# A helical minibinder for a Cytophagales sorting domain protein

The starting design was a 91-residue helical minibinder that lay with its second and third helices against the strands and a loop of its target, a secretion system C-terminal sorting domain-containing protein from Cytophagales. All structures and binding outcomes here were computed rather than measured.

Target sequence (possibly one domain of the protein): MYNKLIILTFALFLSMTAMAQEVNTNVVSAETSFYNSSVDLNKNRIEIYPNPAVEYVVVQINNSTLENAEFELHSLIGNEIKIDAENLGNGRYKIPVKNYATGYYFVVVKDEATRFKKAFRFLKN

Starting binder: SDIEEIETMIPKAEELLDQAIEVKNSPGEGSEEREEKIEELLSQLILSLIELRRKVDEQAEENPDEEEKYEEFRRKVLELMRKTAPIIASL

Binder helix 2 placed I46, L47 and I50 on the target's strands, flanked by polar contacts from E40, S43, R53 and R54. Helix 3 covered target L76, I77, Y104 and F106. Each mutant was compared with the parent sequence, meaning the best design up to that point. Below, residues belong to the binder unless marked as the target's.

## M81N

M81, in helix 3, rested on target loop residues I77 and G78. Its replacement was a predicted upgrade to binding and was carried forward. N81 still touched target I77 and hydrogen-bonded to its backbone, while R53 lost its own bond there. A short amide plausibly suited the loop's exposed backbone.

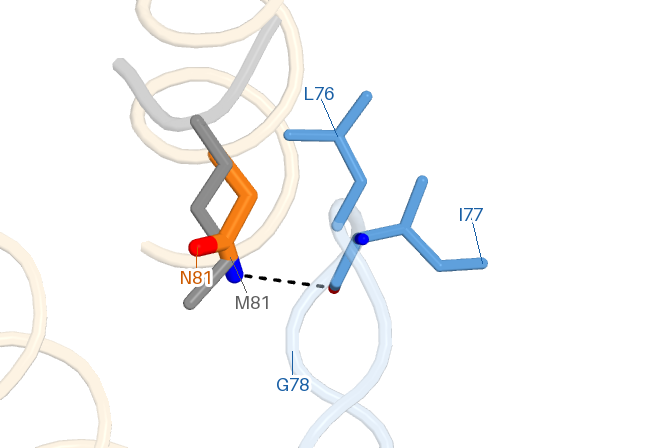
M81N beside target L76, I77 and G78, with the old side chain gray, the new one orange and target residues blue. The close-ups each come from a single predicted structure, whose polar contacts are dashed; a bond that most other predictions lack is treated as absent in the text.

## Q44R+I46L

In helix 2, Q44 had no lasting contact, while I46 lay against target F106 and A119. The pair was strongly detrimental to modelled binding and was discarded. The binder shifted, R44 found no partner, and L46 reached only target F106. Leucine's different branching may have fitted poorly, though Q44R could have contributed.

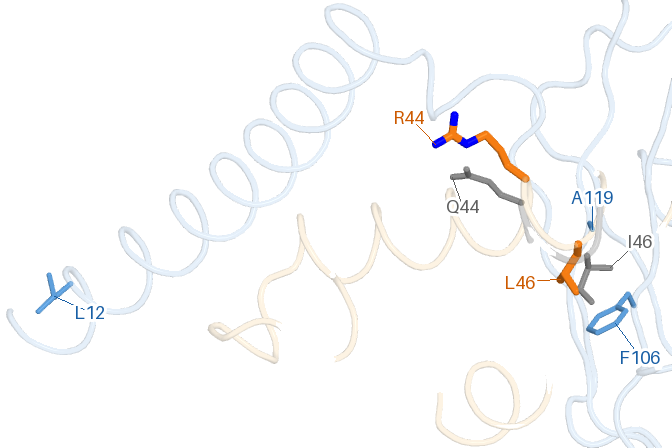
Q44R+I46L with target L12, F106 and A119.

## D2P

D2, at the start of helix 1, lay off the interface. Proline was predicted to roughly preserve affinity, and the parent sequence was retained. The pose moved, but P2 also made no stable contact. Helix starts generally tolerate proline.

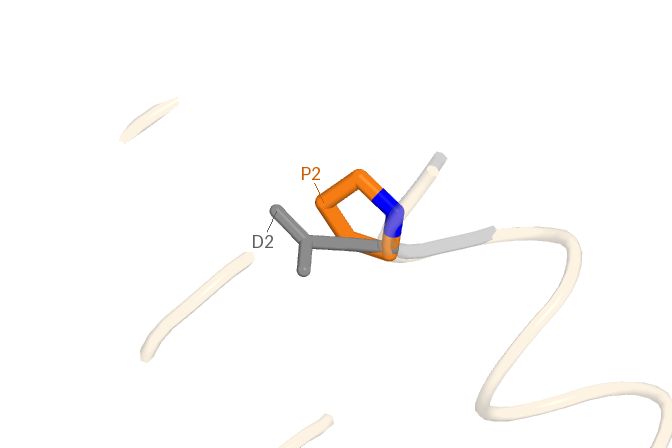
D2P, with the old binder laid onto the new pose and no target residue near enough to draw.

## E5L+T8A+Q59F

E5 and T8 in helix 1 and Q59 in helix 2 had no regular target partners. Upon their replacement, the modelled complex formed more readily, and this mutant became the parent sequence. The new residues also stayed off the interface. As the binder shifted, I88 gained a backbone hydrogen bond to target R121 but stopped packing on it and on target Y104, and L91 lost its packing on target R121. These contacts did not clearly explain the gain.

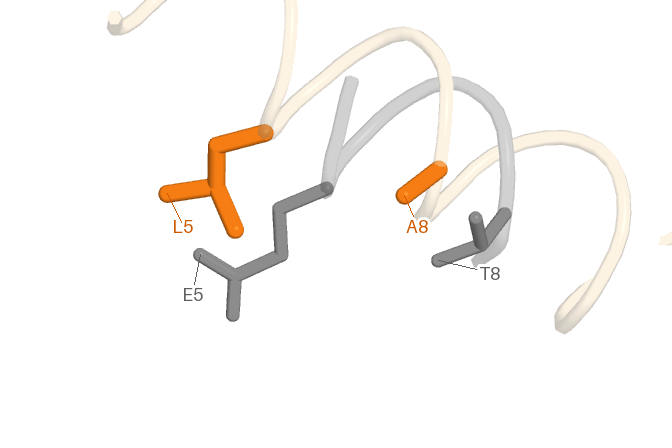
E5L and T8A, with no target residue near enough to draw.

## I88Q

I88, in helix 3, covered target L76 and F106 and made a backbone hydrogen bond to target R121. With glutamine, predicted binding deteriorated sharply, and the mutant was dropped. The binder adopted a different pose, with Q88 touching target R121 and bonding to its backbone. A polar amide was probably a poor cover for the hydrophobic patch.

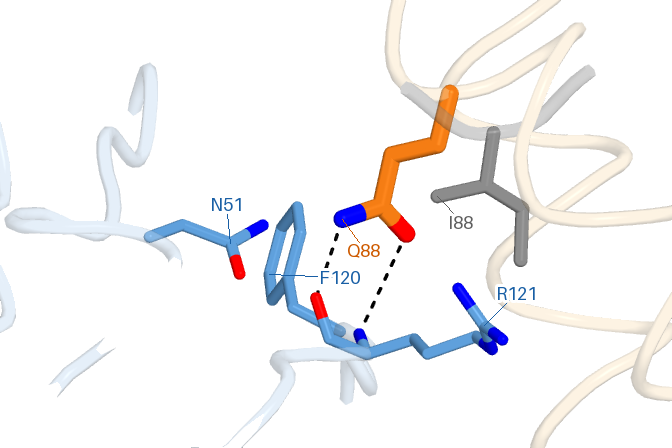
I88Q with target N51, F120 and R121, the old binder laid onto the new pose.

## S43I+R53W

In helix 2, S43 touched target A119 and hydrogen-bonded to its backbone. R53 bonded to target N79 and, once again, to the target I77 backbone. The pair was a major downgrade to predicted binding and was rejected. No reliable pose emerged. Bulky, hydrophobic side chains likely suited at least one of these polar sites poorly.

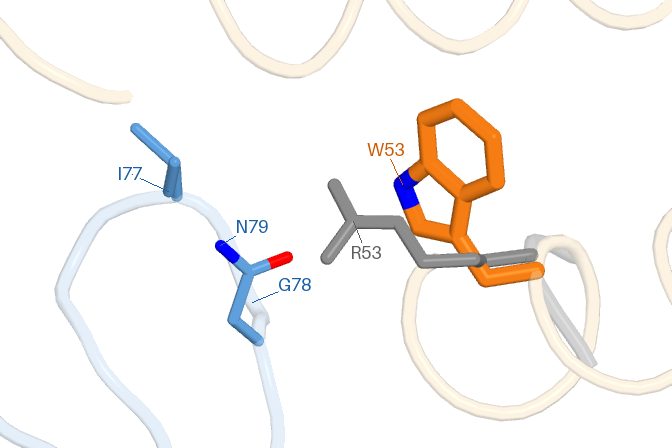
R53W near target I77, G78 and N79, the mutant laid onto the earlier pose.

## I88V+A89R

In helix 3, I88 sat on target L76 and F106, and A89 on target Y104. These replacements were beneficial for computed binding, and both entered the parent sequence. V88 kept isoleucine's contacts and added packing on target R121, R89 spanned target L76 and Y104, and E39 gained contact with target F120. Valine preserved hydrophobic character and arginine's long stem may have extended the cover, but neither was tested alone.

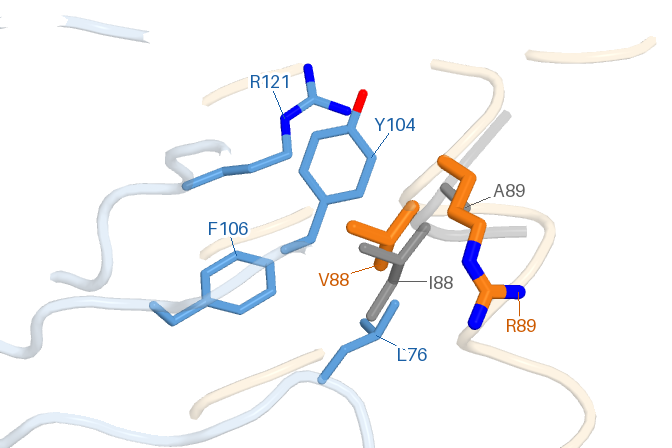
I88V+A89R with target L76, Y104, F106 and R121.

## S43R+R53G

S43 bonded to the target A119 backbone, and R53 now to target N79 and the target G78 backbone. The pair was predicted to reduce affinity greatly and was not kept. The mutant could not be placed with confidence. Arginine may have crowded serine's close-fitting site, while glycine removed the side chain that reached the loop and could have weakened the helix.

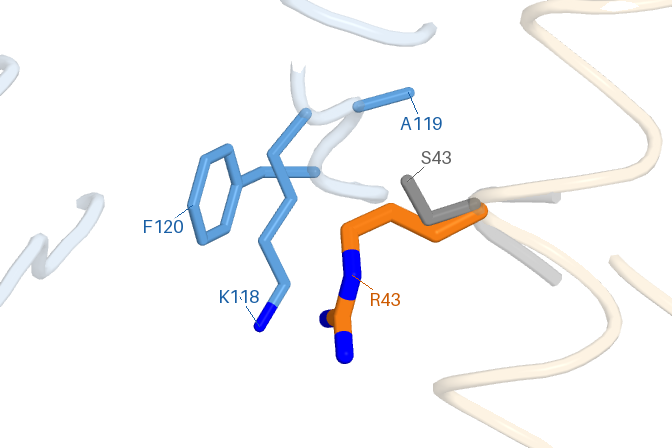
S43R near target K118, A119 and F120, the mutant laid onto the earlier pose.

## E39I+L47E+R89L

E39, in helix 2, touched target F120 and formed a salt bridge with target K118. L47 nestled among target V108, K117, K118 and A119, and R89 lay on target L76 and Y104. Upon these replacements, the modelled complex formed far less readily, so the parent sequence stood. No dependable pose remained. Burying a charge at position 47 was one plausible cause, and losing the salt bridge another.

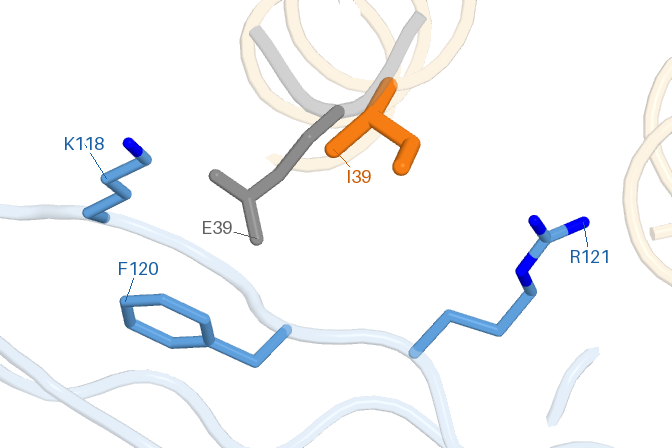
E39I near target K118, F120 and R121, the mutant laid onto the earlier pose.

## K76Q+N81E+R89H

In helix 3, K76 had no lasting contact, N81 touched target I77, and R89 bridged target L76 and Y104. Predicted binding deteriorated for this mutant, which was set aside. Q76 remained free and E81 still met target I77, but H89 reached only target Y104. In the shifted pose, I46 gained target A119, while E39 lost target K118 and F120. Histidine's shorter reach may have contributed.

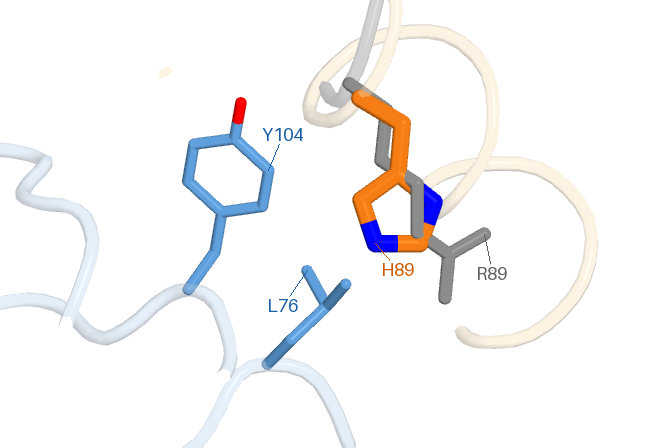
R89H with target L76 and Y104, the old binder laid onto the new pose.

## L42V+I46V+L47R

Along helix 2, L42 contacted target R121, I46 target F106, and L47 the patch around target V108. The combination was a severe downgrade to predicted binding and was discarded. No credible pose was found. The valines probably thinned the packing, while R47 would have brought positive charge near target K117 and K118.

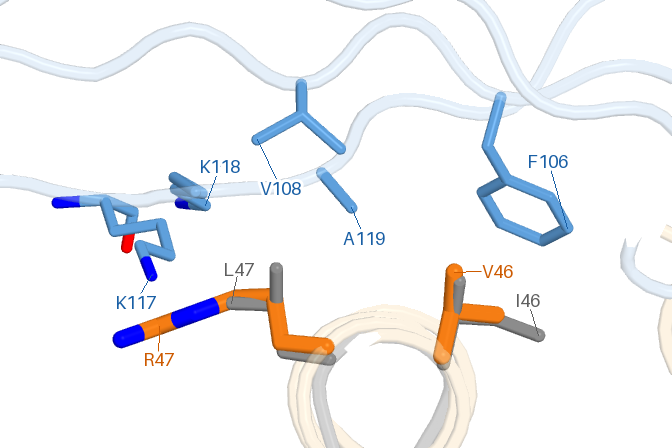
I46V and L47R near target F106, V108, K117, K118 and A119, the mutant laid onto the earlier pose.

## E40M+R53A

In helix 2, E40 formed a salt bridge with target K118, and R53 bonded to target G78 and N79. The pair was detrimental to modelled binding and was not adopted. The binder shifted, and neither new residue held a contact, suggesting that at least one polar link mattered. A pose survived without R53, hinting that replacing S43 had contributed to the larger losses seen earlier.

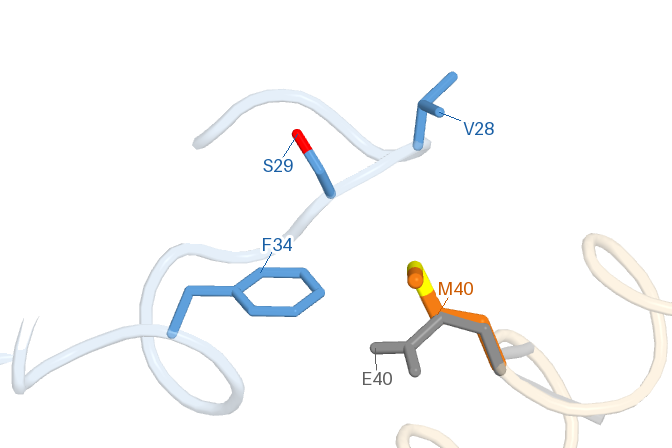
E40M with target V28, S29 and F34, the old binder laid onto the new pose.

## I46T+L47A+L91R

I46 and L47 packed against the target's strands, whereas the terminal L91 only grazed target R121. These replacements were predicted to reduce affinity drastically and were rejected. The binder had no trustworthy placement. Threonine and alanine likely stripped too much hydrophobic surface from helix 2, although L91R could have shared responsibility.

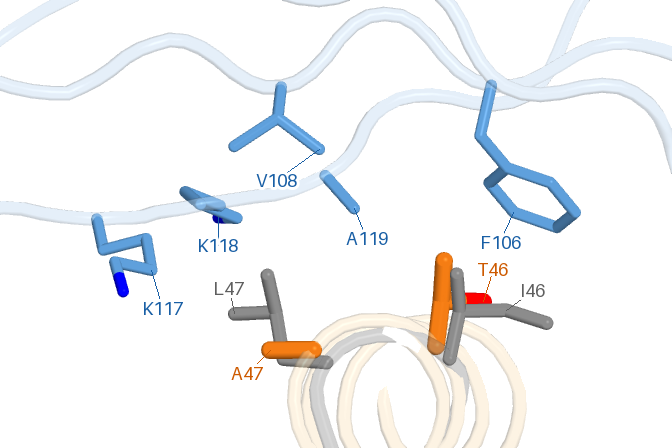
I46T and L47A near target F106, V108, K117, K118 and A119, the mutant laid onto the earlier pose.

## V88E

V88 contacted target L76, F106 and R121. With glutamate, the modelled complex formed much less readily, and valine was retained. In a different pose, E88 made a salt bridge with target R121 but left target L76 and F106. As with glutamine, a polar contact apparently could not repay the lost hydrophobic packing.

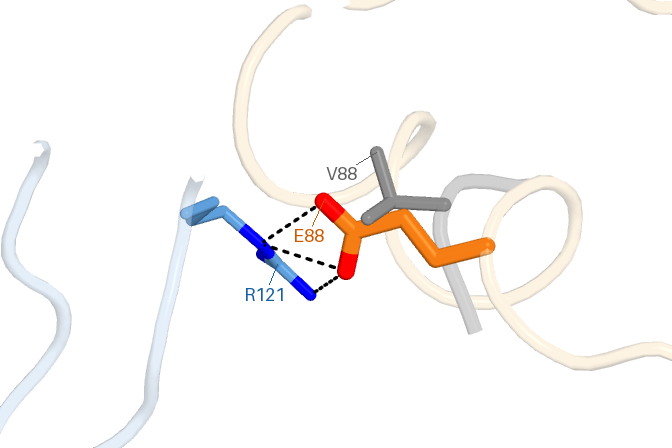
V88E with target R121, the old binder laid onto the new pose.

## V23A+R89N

V23, in helix 1, lay off the interface, while R89 covered target L76 and Y104. Predicted binding deteriorated steeply, and the mutant was dropped. A23 made no stable contact, and N89 only brushed arginine's former partners. As the binder shifted, E39 traded target K118 and F120 for a salt bridge with target R121, N81 bonded to the target I77 backbone, and L91 packed on target R121. Asparagine was perhaps too short, though V23A might have disturbed the fold.

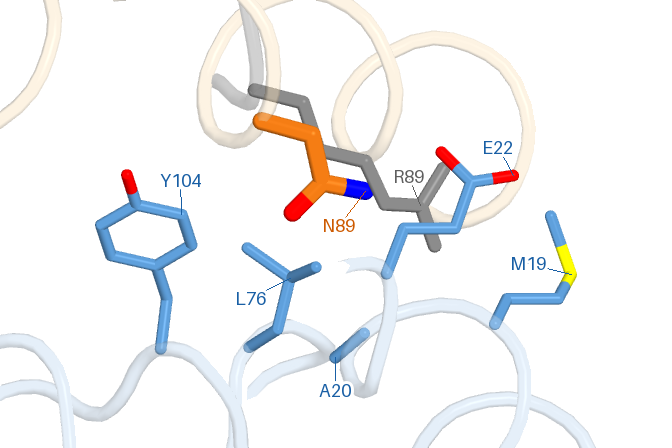
R89N with target M19, A20, E22, L76 and Y104, the old binder laid onto the new pose.

## E39Y+A85L

E39 engaged target K118 and F120, and A85, in helix 3, sat against target L76. The pair was a large downgrade to predicted binding and was discarded. Y39 merely skimmed target R121, while L85 kept target L76. The pose shifted: L42 moved from target R121 to F106, I46 gained target A119, and L91 made a backbone bond to target R121. Meanwhile, R53 lost target G78 and R89 lost target L76. The missing salt bridge or leucine's bulk could have been responsible.

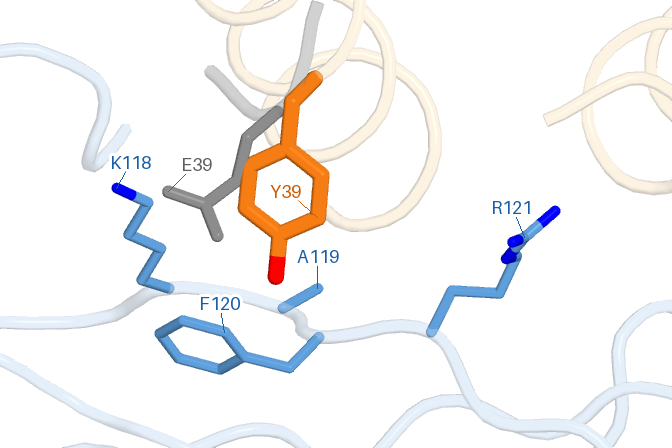
E39Y with target K118, A119, F120 and R121, the old binder laid onto the new pose.

## What the target wants from a binder

The best design carried E5L+T8A+Q59F+M81N+I88V+A89R. Its interface was modelled with confidence, and it was predicted to bind far better than the starting design.

Final binder: SDIELIEAMIPKAEELLDQAIEVKNSPGEGSEEREEKIEELLSQLILSLIELRRKVDEFAEENPDEEEKYEEFRRKVLELNRKTAPIVRSL

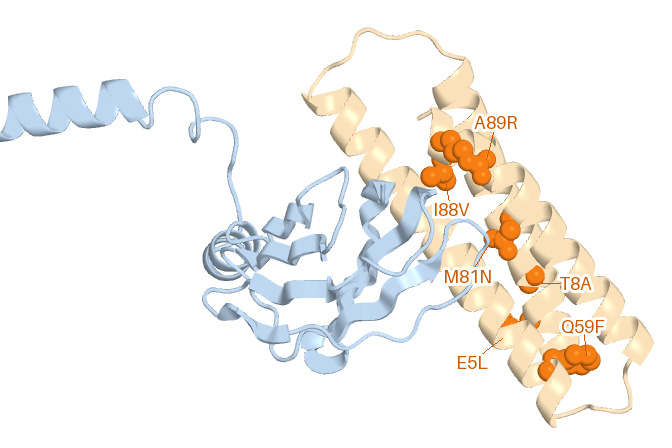
The final complex, with the target pale blue, the binder pale orange and side chains differing from the start as orange spheres.

The predictions favored a hydrophobic center: I46 on target F106, L47 near target V108 and A119, and valine or isoleucine at 88 over target L76 and F106. Around it, they favored a small hydrogen-bonding residue at 43, acidic residues at 39 and 40 facing target K118, asparagine over methionine at 81, and arginines at 53 for the target loop and at 89 across target L76 and Y104. I50 on target H74 and R54 paired with target E72 and E80 completed the interface but were never varied.

The clearest thing to avoid was a polar or charged side chain at 88. The predictions also disfavored shrinking or charging the helix 2 center, enlarging 43 and shortening 89, although that evidence came only from combined replacements.